# Nanobody recognition of UPF0122 protein AB8B22_01685

The target is UPF0122 protein AB8B22_01685: MNKLEKLEDFLRHSILFLYYGELFSKKQREYLELYFEENSSFSEIAKKYKITRQAVYDNIKRGIKQLDEYEEKLKIFEKEKELKNKLLFLKSNFTLENLEKIIKEFDYDENLE

The starting nanobody, numbered sequentially along its chain: QVQLQESGGGLVQAGGSLRLSCAASGFIFSSSIMGWYRQAPGKEREFVAWILPNGVTLYADSVKGRFTISRDNAKNTVYLQMNSLKPEDTAVYYCARGVLEGKKLIAYWGQGTQVTVSS

Computed backbone of the complex, before any changes:
């Protein structure tokens, strides 16, 4: 387990990286891929790119902050989770009314007719 | 309702192997964080391994290189292959489902399966 984050935070940011990884520059994304997907240590990353451990730490710390900011503003993970829960509910409690209710959540203009 | 059912525990001699299974239902398995924790008598439950939806794995230092977590999304099942077992691996092993609620990771547990490693 990496020292920068507690296990819970590491798992959360790893999931957010699945949603927002393409928003990073190629170089920043490579650091975060090694950190989250390869579970590489700061020392291993530093050796690979021939930079200091501190430089790696600073890059990863900044990337983690950006992941939190992306989810805070865009909420893609939160909204996808909410939709999956609604679809599970629909699967167990199917009615046309319940389906239409879920569909209407994607169309603000129907409420203004 | 969420259900997690562990199996595959038992008694094994040190150096041996076991494979644990966890059958899951009541949630979308393929997009879920799944994992294993363990609890030895008189100790706090400790992290063993997580596997993310994309197959990325994370291990506790004490089991790295000896244990392998994997998932089969078609069968809604997560596995823990345990090799080179040691007496200190003796514990109740719990299947875990991780759910992110905002910034907090909430874990849901199965009932556990006993693993006993004799010297």
């Amino acid at each position: 387990m990496n020292k920068l984050e507690k296990l819970e935070d590491f798992l959360r940011h790893s999931i957010l990286f699945l949603y927002y990884g393409e928003l990073f520059s190629k170089k920043q994304r490579e650091y975060l891929e090694l950190y989250f997907e390869e579970n590489s240590s700061f020392s291993e990353i530093a050796k690979k790119y021939k930079i200091t451990r501190q430089a790696v730490y600073d890059n990863i710390k900044r990337g983690i902050k950006q992941l939190d900011e992306y989810e805070e503003k865009l909420k893609i993970f939160e909204k996808e989770k909410e939709l999956k829960n609604k679809l599970l509910f629909l699967k167990s409690n199917f009615t046309l009314e319940n389906l239409e209710k879920i569909i209407k959540e994607f169309d603000y203009d129907e409420n203004l007719e | 309702q969420v259900q997690l059912q562990e199996s595959g525990g038992g008694l094994v001699q040190a150096g041996g192997s076991l494979r644990l299974s966890c059958a899951a239902s009541g949630f979308i398995f393929s997009s879920s964080i799944m994992g294993w924790y363990r609890q030895a008598p008189g100790k706090e439950r400790e992290f063993v391994a997580w596997i993310l939806p994309n197959g990325v794995t994370l291990y506790a230092d004490s089991v790295k290189g000896r244990f392998t977590i994997s998932r089969d999304n078609a069968k809604n099942t997560v596995y823990l292959q345990m090799n080179s077992l040691k007496p200190e691996d003796t514990a109740v092993y719990y299947c875990a489902r991780g759910v992110l609620e905002g910034k907090k990771l909430i874990a849901y547990w199965g009932q556990g399966t006993q693993v006993t490693v004799s010297s």

All structures and outcomes described here are computed predictions, not laboratory measurements.

Mutant 1. W50L replaces a large aromatic side chain in the binder's CDR2 with a smaller aliphatic one. The starting nanobody, which serves as the parent sequence, cannot be placed reliably on the target, so the partners of W50 are unknown. The mutation is expected to weaken the complex and is not kept. The mutant's placement is also uncertain, but leucine may offer too little nonpolar surface to replace the indole ring.

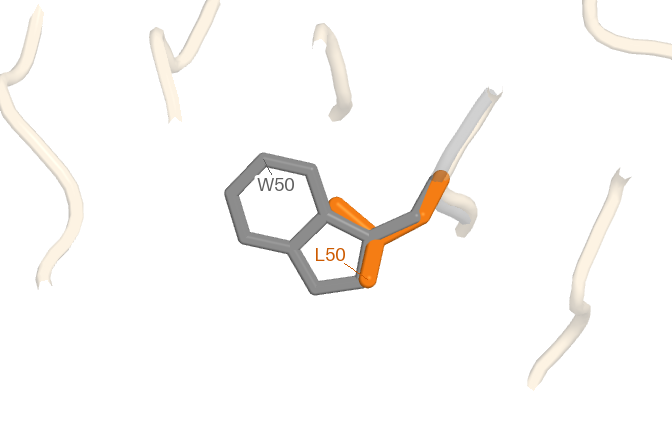
W50L, with the parent laid onto the mutant's pose, the old side chain gray and the new one orange; target residues, blue in close-ups, are too distant to appear here. Throughout, dashed lines are the polar contacts of just the one model drawn; the description keeps to bonds found in a majority of the models.

Mutant 2. L105D puts a short acid in place of a CDR3 leucine whose contacts are undefined. This variant is predicted to bind less avidly than the parent sequence, and leucine stays. No dependable contacts emerge for the aspartate, although burying a charge where a hydrocarbon once sat could be costly.

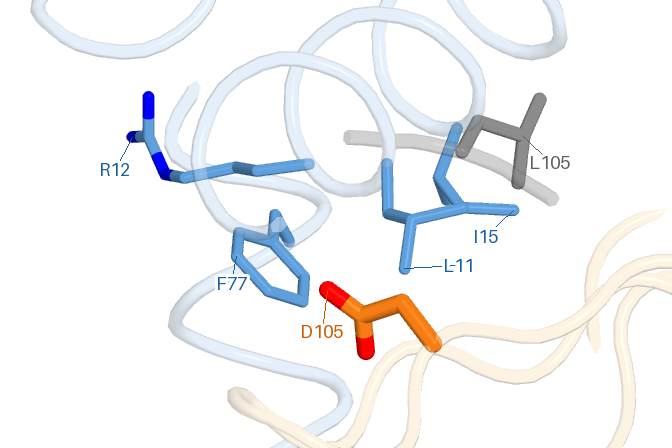
L105D, with the parent laid onto the mutant's pose, beside target L11, R12, I15 and F77.

Mutant 3. K103V exchanges a flexible CDR3 lysine, also without assignable partners, for a short, branched residue. The mutant is predicted to bind more loosely and is set aside. Its binding geometry is unresolved, so lost reach, lost charge and a stiffer loop all remain possible causes.

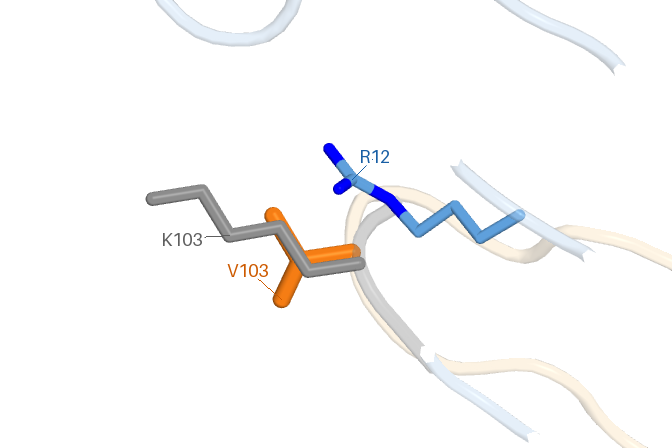
K103V, shown with target R12.

Mutant 4. P53I substitutes isoleucine for a CDR2 proline whose position against the target is uncertain. The predicted effect on binding is detrimental, and proline is retained. No reliable contacts explain this, but proline restricts the backbone and may help hold the loop in shape.

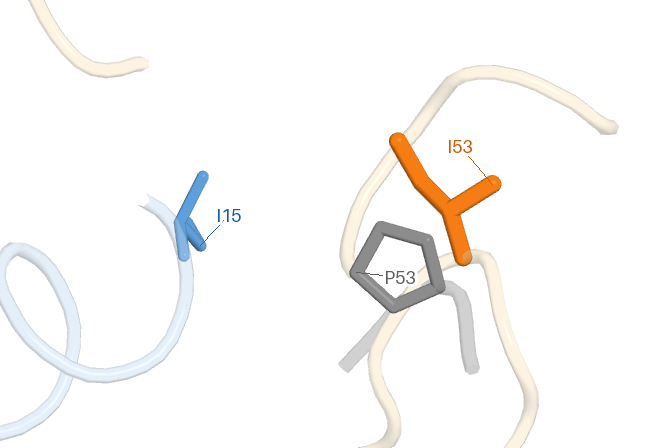
P53I, shown with target I15.

Mutant 5. G102Q adds a polar side chain to CDR3, at a glycine with no established contacts. The modelled interaction is weaker than that of the parent sequence, so the mutation is dropped. The glutamine cannot be located with confidence. Glycine permits backbone angles that other residues disfavor, and the loop may need that freedom.

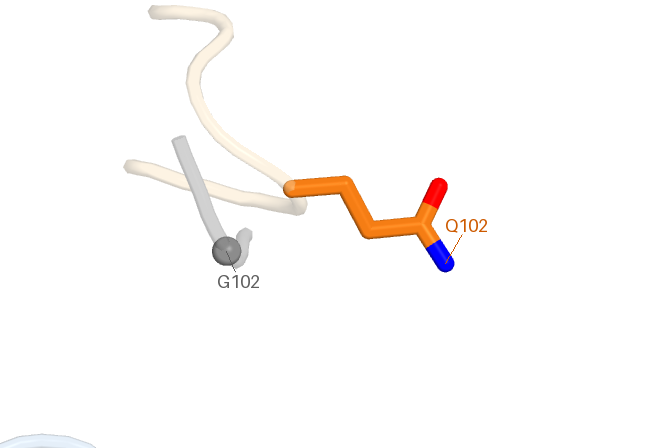
G102Q, with no target residue near enough to draw.

Mutant 6. N54Y turns a small CDR2 amide of unknown contacts into a bulky phenol. The computed complex appears less stable than that of the parent sequence, and asparagine remains. Tyrosine may crowd the site or disturb the loop's turn, though the pose is too doubtful to tell.

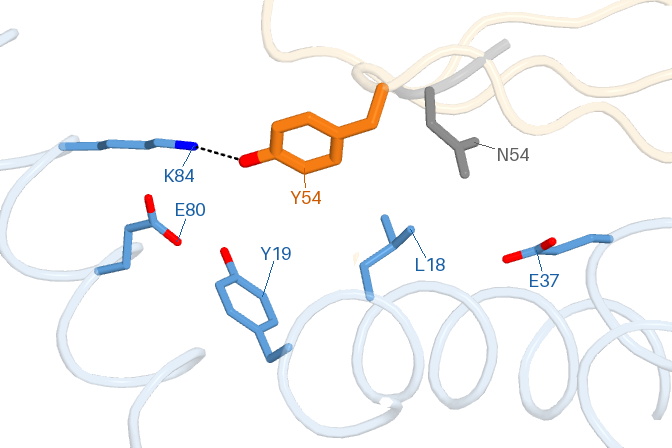
N54Y amid target L18, Y19, E37, E80 and K84.

Mutant 7. L105W returns to the CDR3 leucine, still without defined partners, and enlarges it while keeping it hydrophobic. The mutation is expected to weaken the complex and is discarded. The tryptophan's contacts are uncertain. Taken with L105D, the result suggests that size or shape matters here as well as nonpolar character.

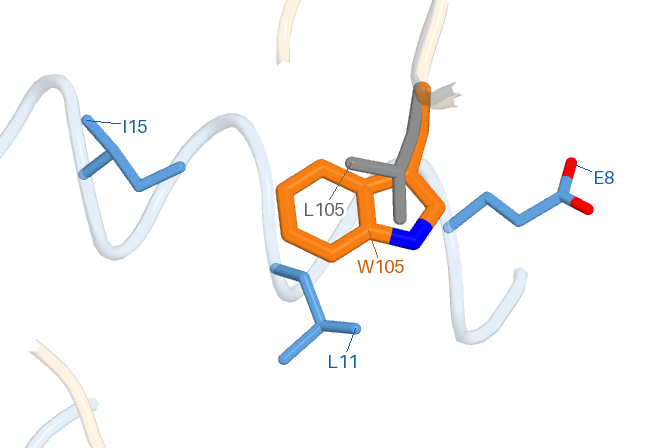
L105W beside target E8, L11 and I15.

Mutant 8. K103G removes the CDR3 lysine side chain, along with whatever it may touch. This variant is predicted to bind less avidly than the parent sequence, which stands. No clear binding mode emerges. Since rigid valine and flexible glycine both fall short, loss of a long, charged side chain is a simpler explanation than stiffness.

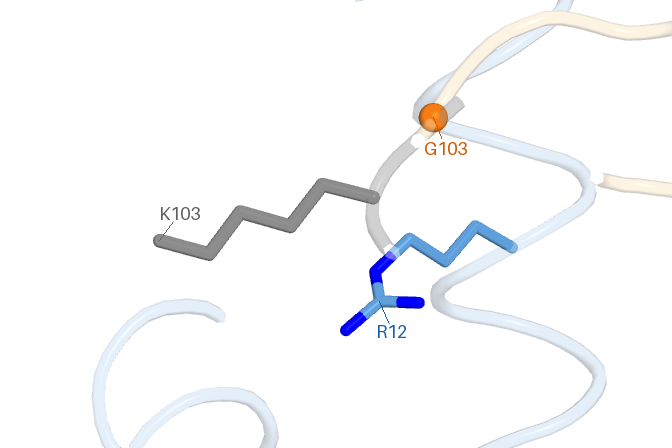
K103G, shown with target R12.

Mutant 9. K103E reverses the charge of the same unplaced lysine while preserving much of its length. The mutant is predicted to bind much like the parent sequence, and lysine is kept. Contacts are again unresolved, but the substitutions at this position suggest that a long, hydrophilic side chain matters more than the sign of its charge.

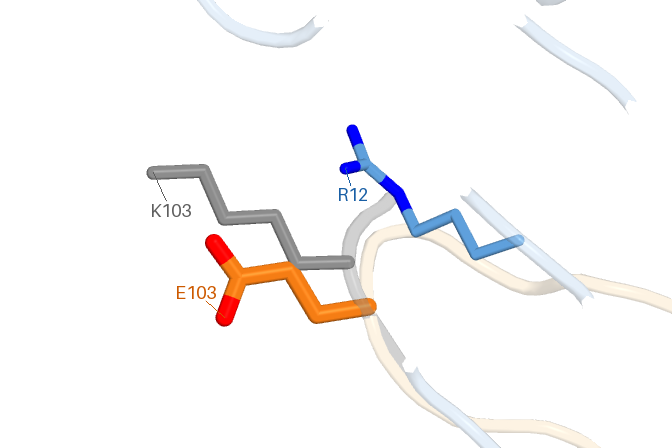
K103E, shown with target R12.

Mutant 10. G102E introduces an acid at the CDR3 glycine, whose surroundings remain uncertain. The computed effect on binding is detrimental, and glycine stays. There is no trustworthy pose to consult, but neutral glutamine is also disfavored, which points toward the added side chain more than its charge.

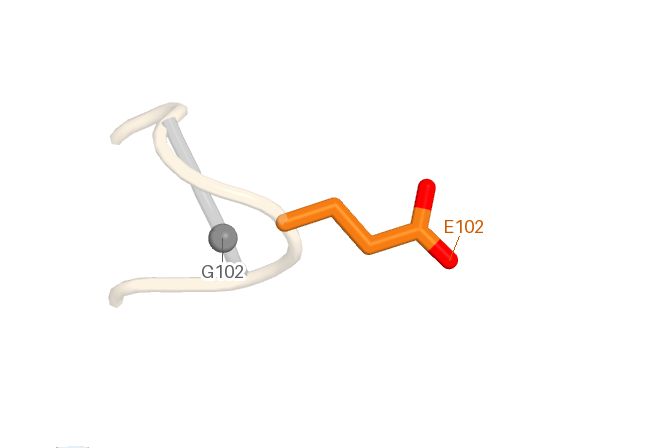
G102E, with no target residue near enough to draw.

Mutant 11. Y59I replaces a tyrosine at the end of CDR2, with no known partner, by a branched aliphatic residue. The modelled interaction roughly matches that of the parent sequence, and the mutation is not adopted. The mutant's orientation is unsettled too, but the ring and hydroxyl seem to contribute little in this background.

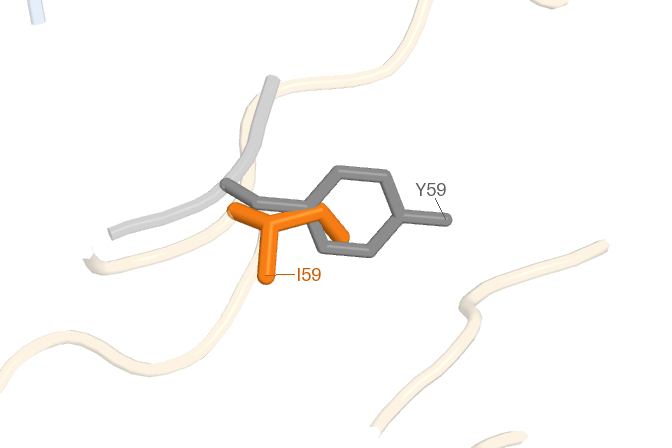
Y59I, with no target residue close enough to appear.

Mutant 12. L105E places an acid longer than aspartate at the CDR3 leucine, whose contacts are still undetermined. The predicted complex appears less stable than that of the parent sequence, so leucine is retained. No firm contacts account for this. With both acids and tryptophan disfavored, a medium-sized hydrophobic residue seems best suited.

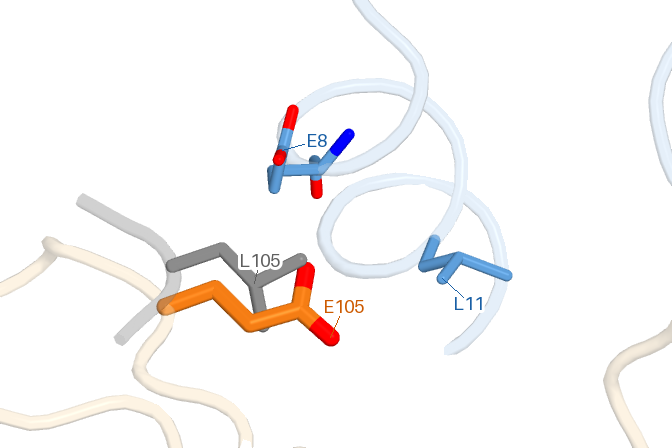
L105E beside target E8 and L11.

Mutant 13. I28N converts a CDR1 isoleucine without assignable contacts into a polar residue of similar size. The mutation is expected to weaken the complex and is left behind. Although the pose stays ambiguous, loss of hydrophobic surface is a plausible cause.

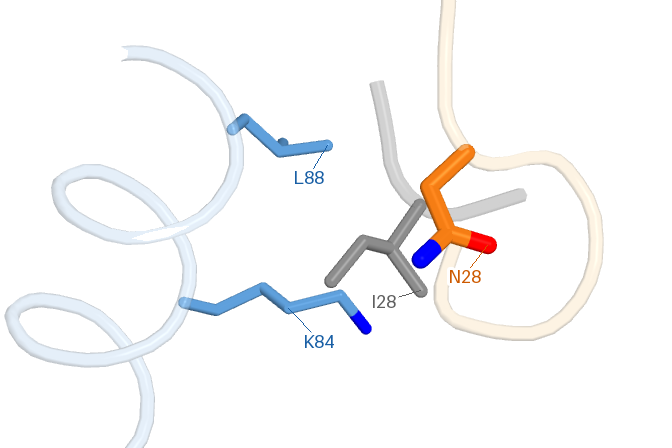
I28N beside target K84 and L88.

Mutant 14. A107Y replaces a small CDR3 alanine, whose partners cannot be identified, with tyrosine. This variant is predicted to bind far more avidly and becomes the parent sequence. The nanobody now adopts a well-defined pose, in which its Y107 forms a hydrogen bond with target E8. Tyrosine supplies reach and a donor group that the alanine side chain lacks, and so probably helps anchor CDR3 against this target helix.

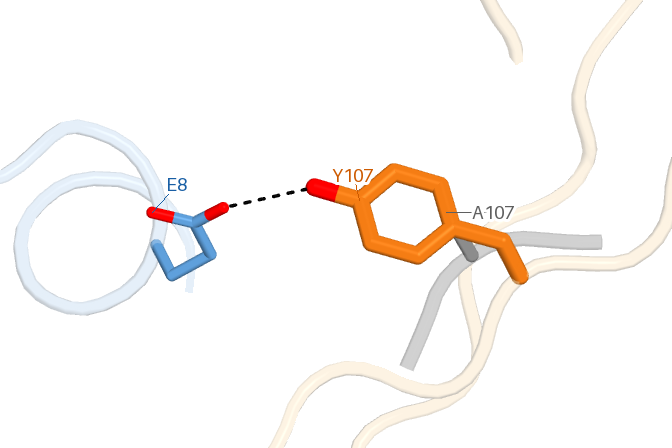
A107Y, shown with target E8.

Mutant 15. L100V shortens a CDR3 leucine that rests against target R12, I15 and F77 and hydrogen-bonds through its backbone to target K81. The mutant is predicted to bind more tightly, so V100 joins Y107 in the parent sequence. Valine gives up target I15 but preserves the other contacts. Elsewhere, binder P53 gains contact with target L18 and binder Y107 settles against target E8, while binder L52 leaves target S14 and I15. The smaller side chain may let the loops seat more favorably, though no single contact can be credited.

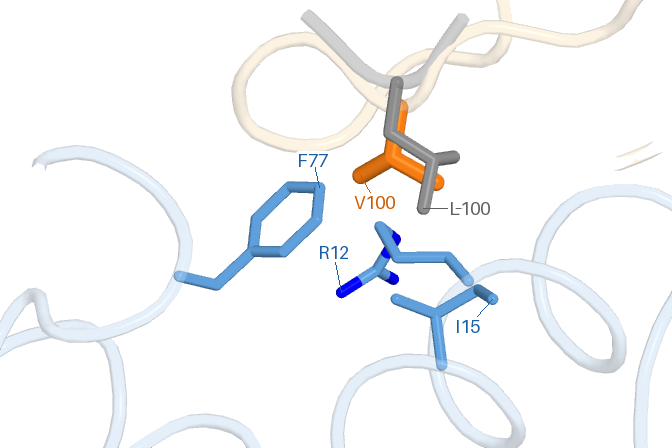
L100V beside target R12, I15 and F77.

Mutant 16. K104T puts a small, neutral residue in place of a CDR3 lysine that only grazes target R12. The predicted effect on binding is neutral, and lysine stays. Threonine makes similarly marginal contact with that arginine, suggesting a peripheral position where neither side chain contributes much.

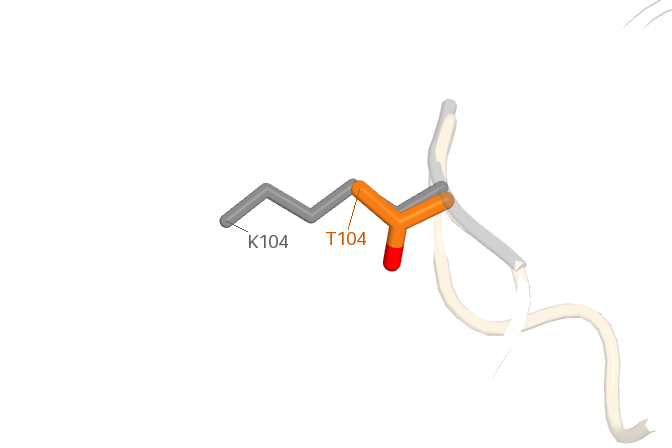
K104T, with no target residue near enough to draw.

Mutant 17. G102E is now made in the parent sequence carrying L100V+A107Y, where the glycine just brushes target R12. The modelled interaction is weaker than that of the parent, and the mutation is rejected. Glutamate also only skims the arginine, forming no salt bridge, and binder P53 loses its contact with target L18. As with the earlier replacements of this glycine, a side chain may strain CDR3, here perhaps shifting CDR2 as well.

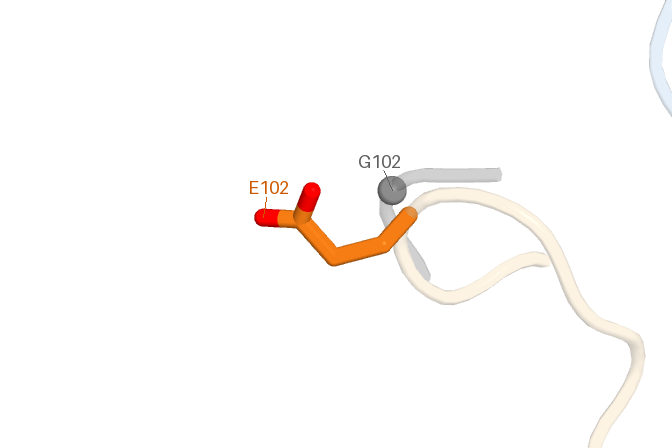
G102E, with no target residue close enough to appear.

The best design overall is L100V+A107Y, predicted to bind far better than the starting nanobody through a confidently modelled interface: QVQLQESGGGLVQAGGSLRLSCAASGFIFSSSIMGWYRQAPGKEREFVAWILPNGVTLYADSVKGRFTISRDNAKNTVYLQMNSLKPEDTAVYYCARGVVEGKKLIYYWGQGTQVTVSS

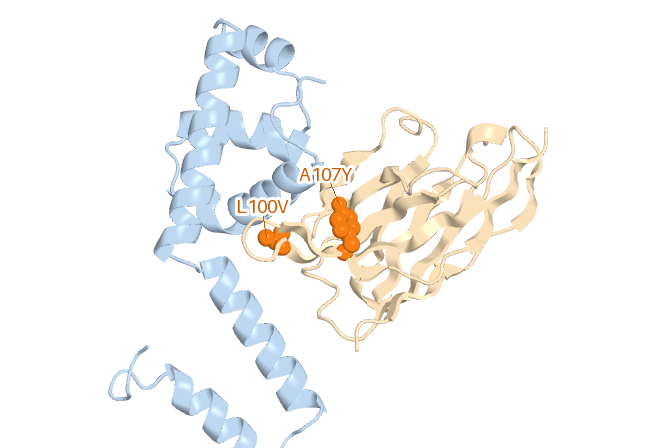
The whole final complex, with the target pale blue, the binder pale orange and the side chains of L100V+A107Y as orange spheres.

Against this target, the predictions favor a binder that covers a largely helical, hydrophobic surface and makes polar bonds to the neighboring charged residues. In CDR3, tyrosine at 107 brings the largest gain, lying against target E8 and hydrogen-bonding to it. Compact valine is preferred to leucine at 100, where it meets target R12 and F77. Target K81 is held by both the backbone of binder V100 and a salt bridge from binder E101. Position 105, against target E8, favors leucine, while position 103, against target R12, appears to want a long side chain of either charge.

Outside CDR3, binder W50 covers target L7 and L11, binder P53 meets target I15 and L18, binder N54 adjoins target L18, and binder I28 rests on target K84 and L88. These positions favor a large aromatic, a proline, a small amide and a branched hydrophobe, respectively, though each preference rests on one substitution made while the pose was uncertain. Other modelled contacts are untested by mutation: binder I33, F47 and V56 touch target I15, L7 and E37, respectively, binder L58 covers target F10 and L11, and binder S31 hydrogen-bonds to target K84.

The predictions argue against trading the binder's W50 for leucine, making I28 polar, replacing P53 with isoleucine, enlarging N54, shortening K103, or putting an acid or tryptophan at 105. They also favor leaving glycine at 102, even with a target arginine nearby that might seem to invite an acid.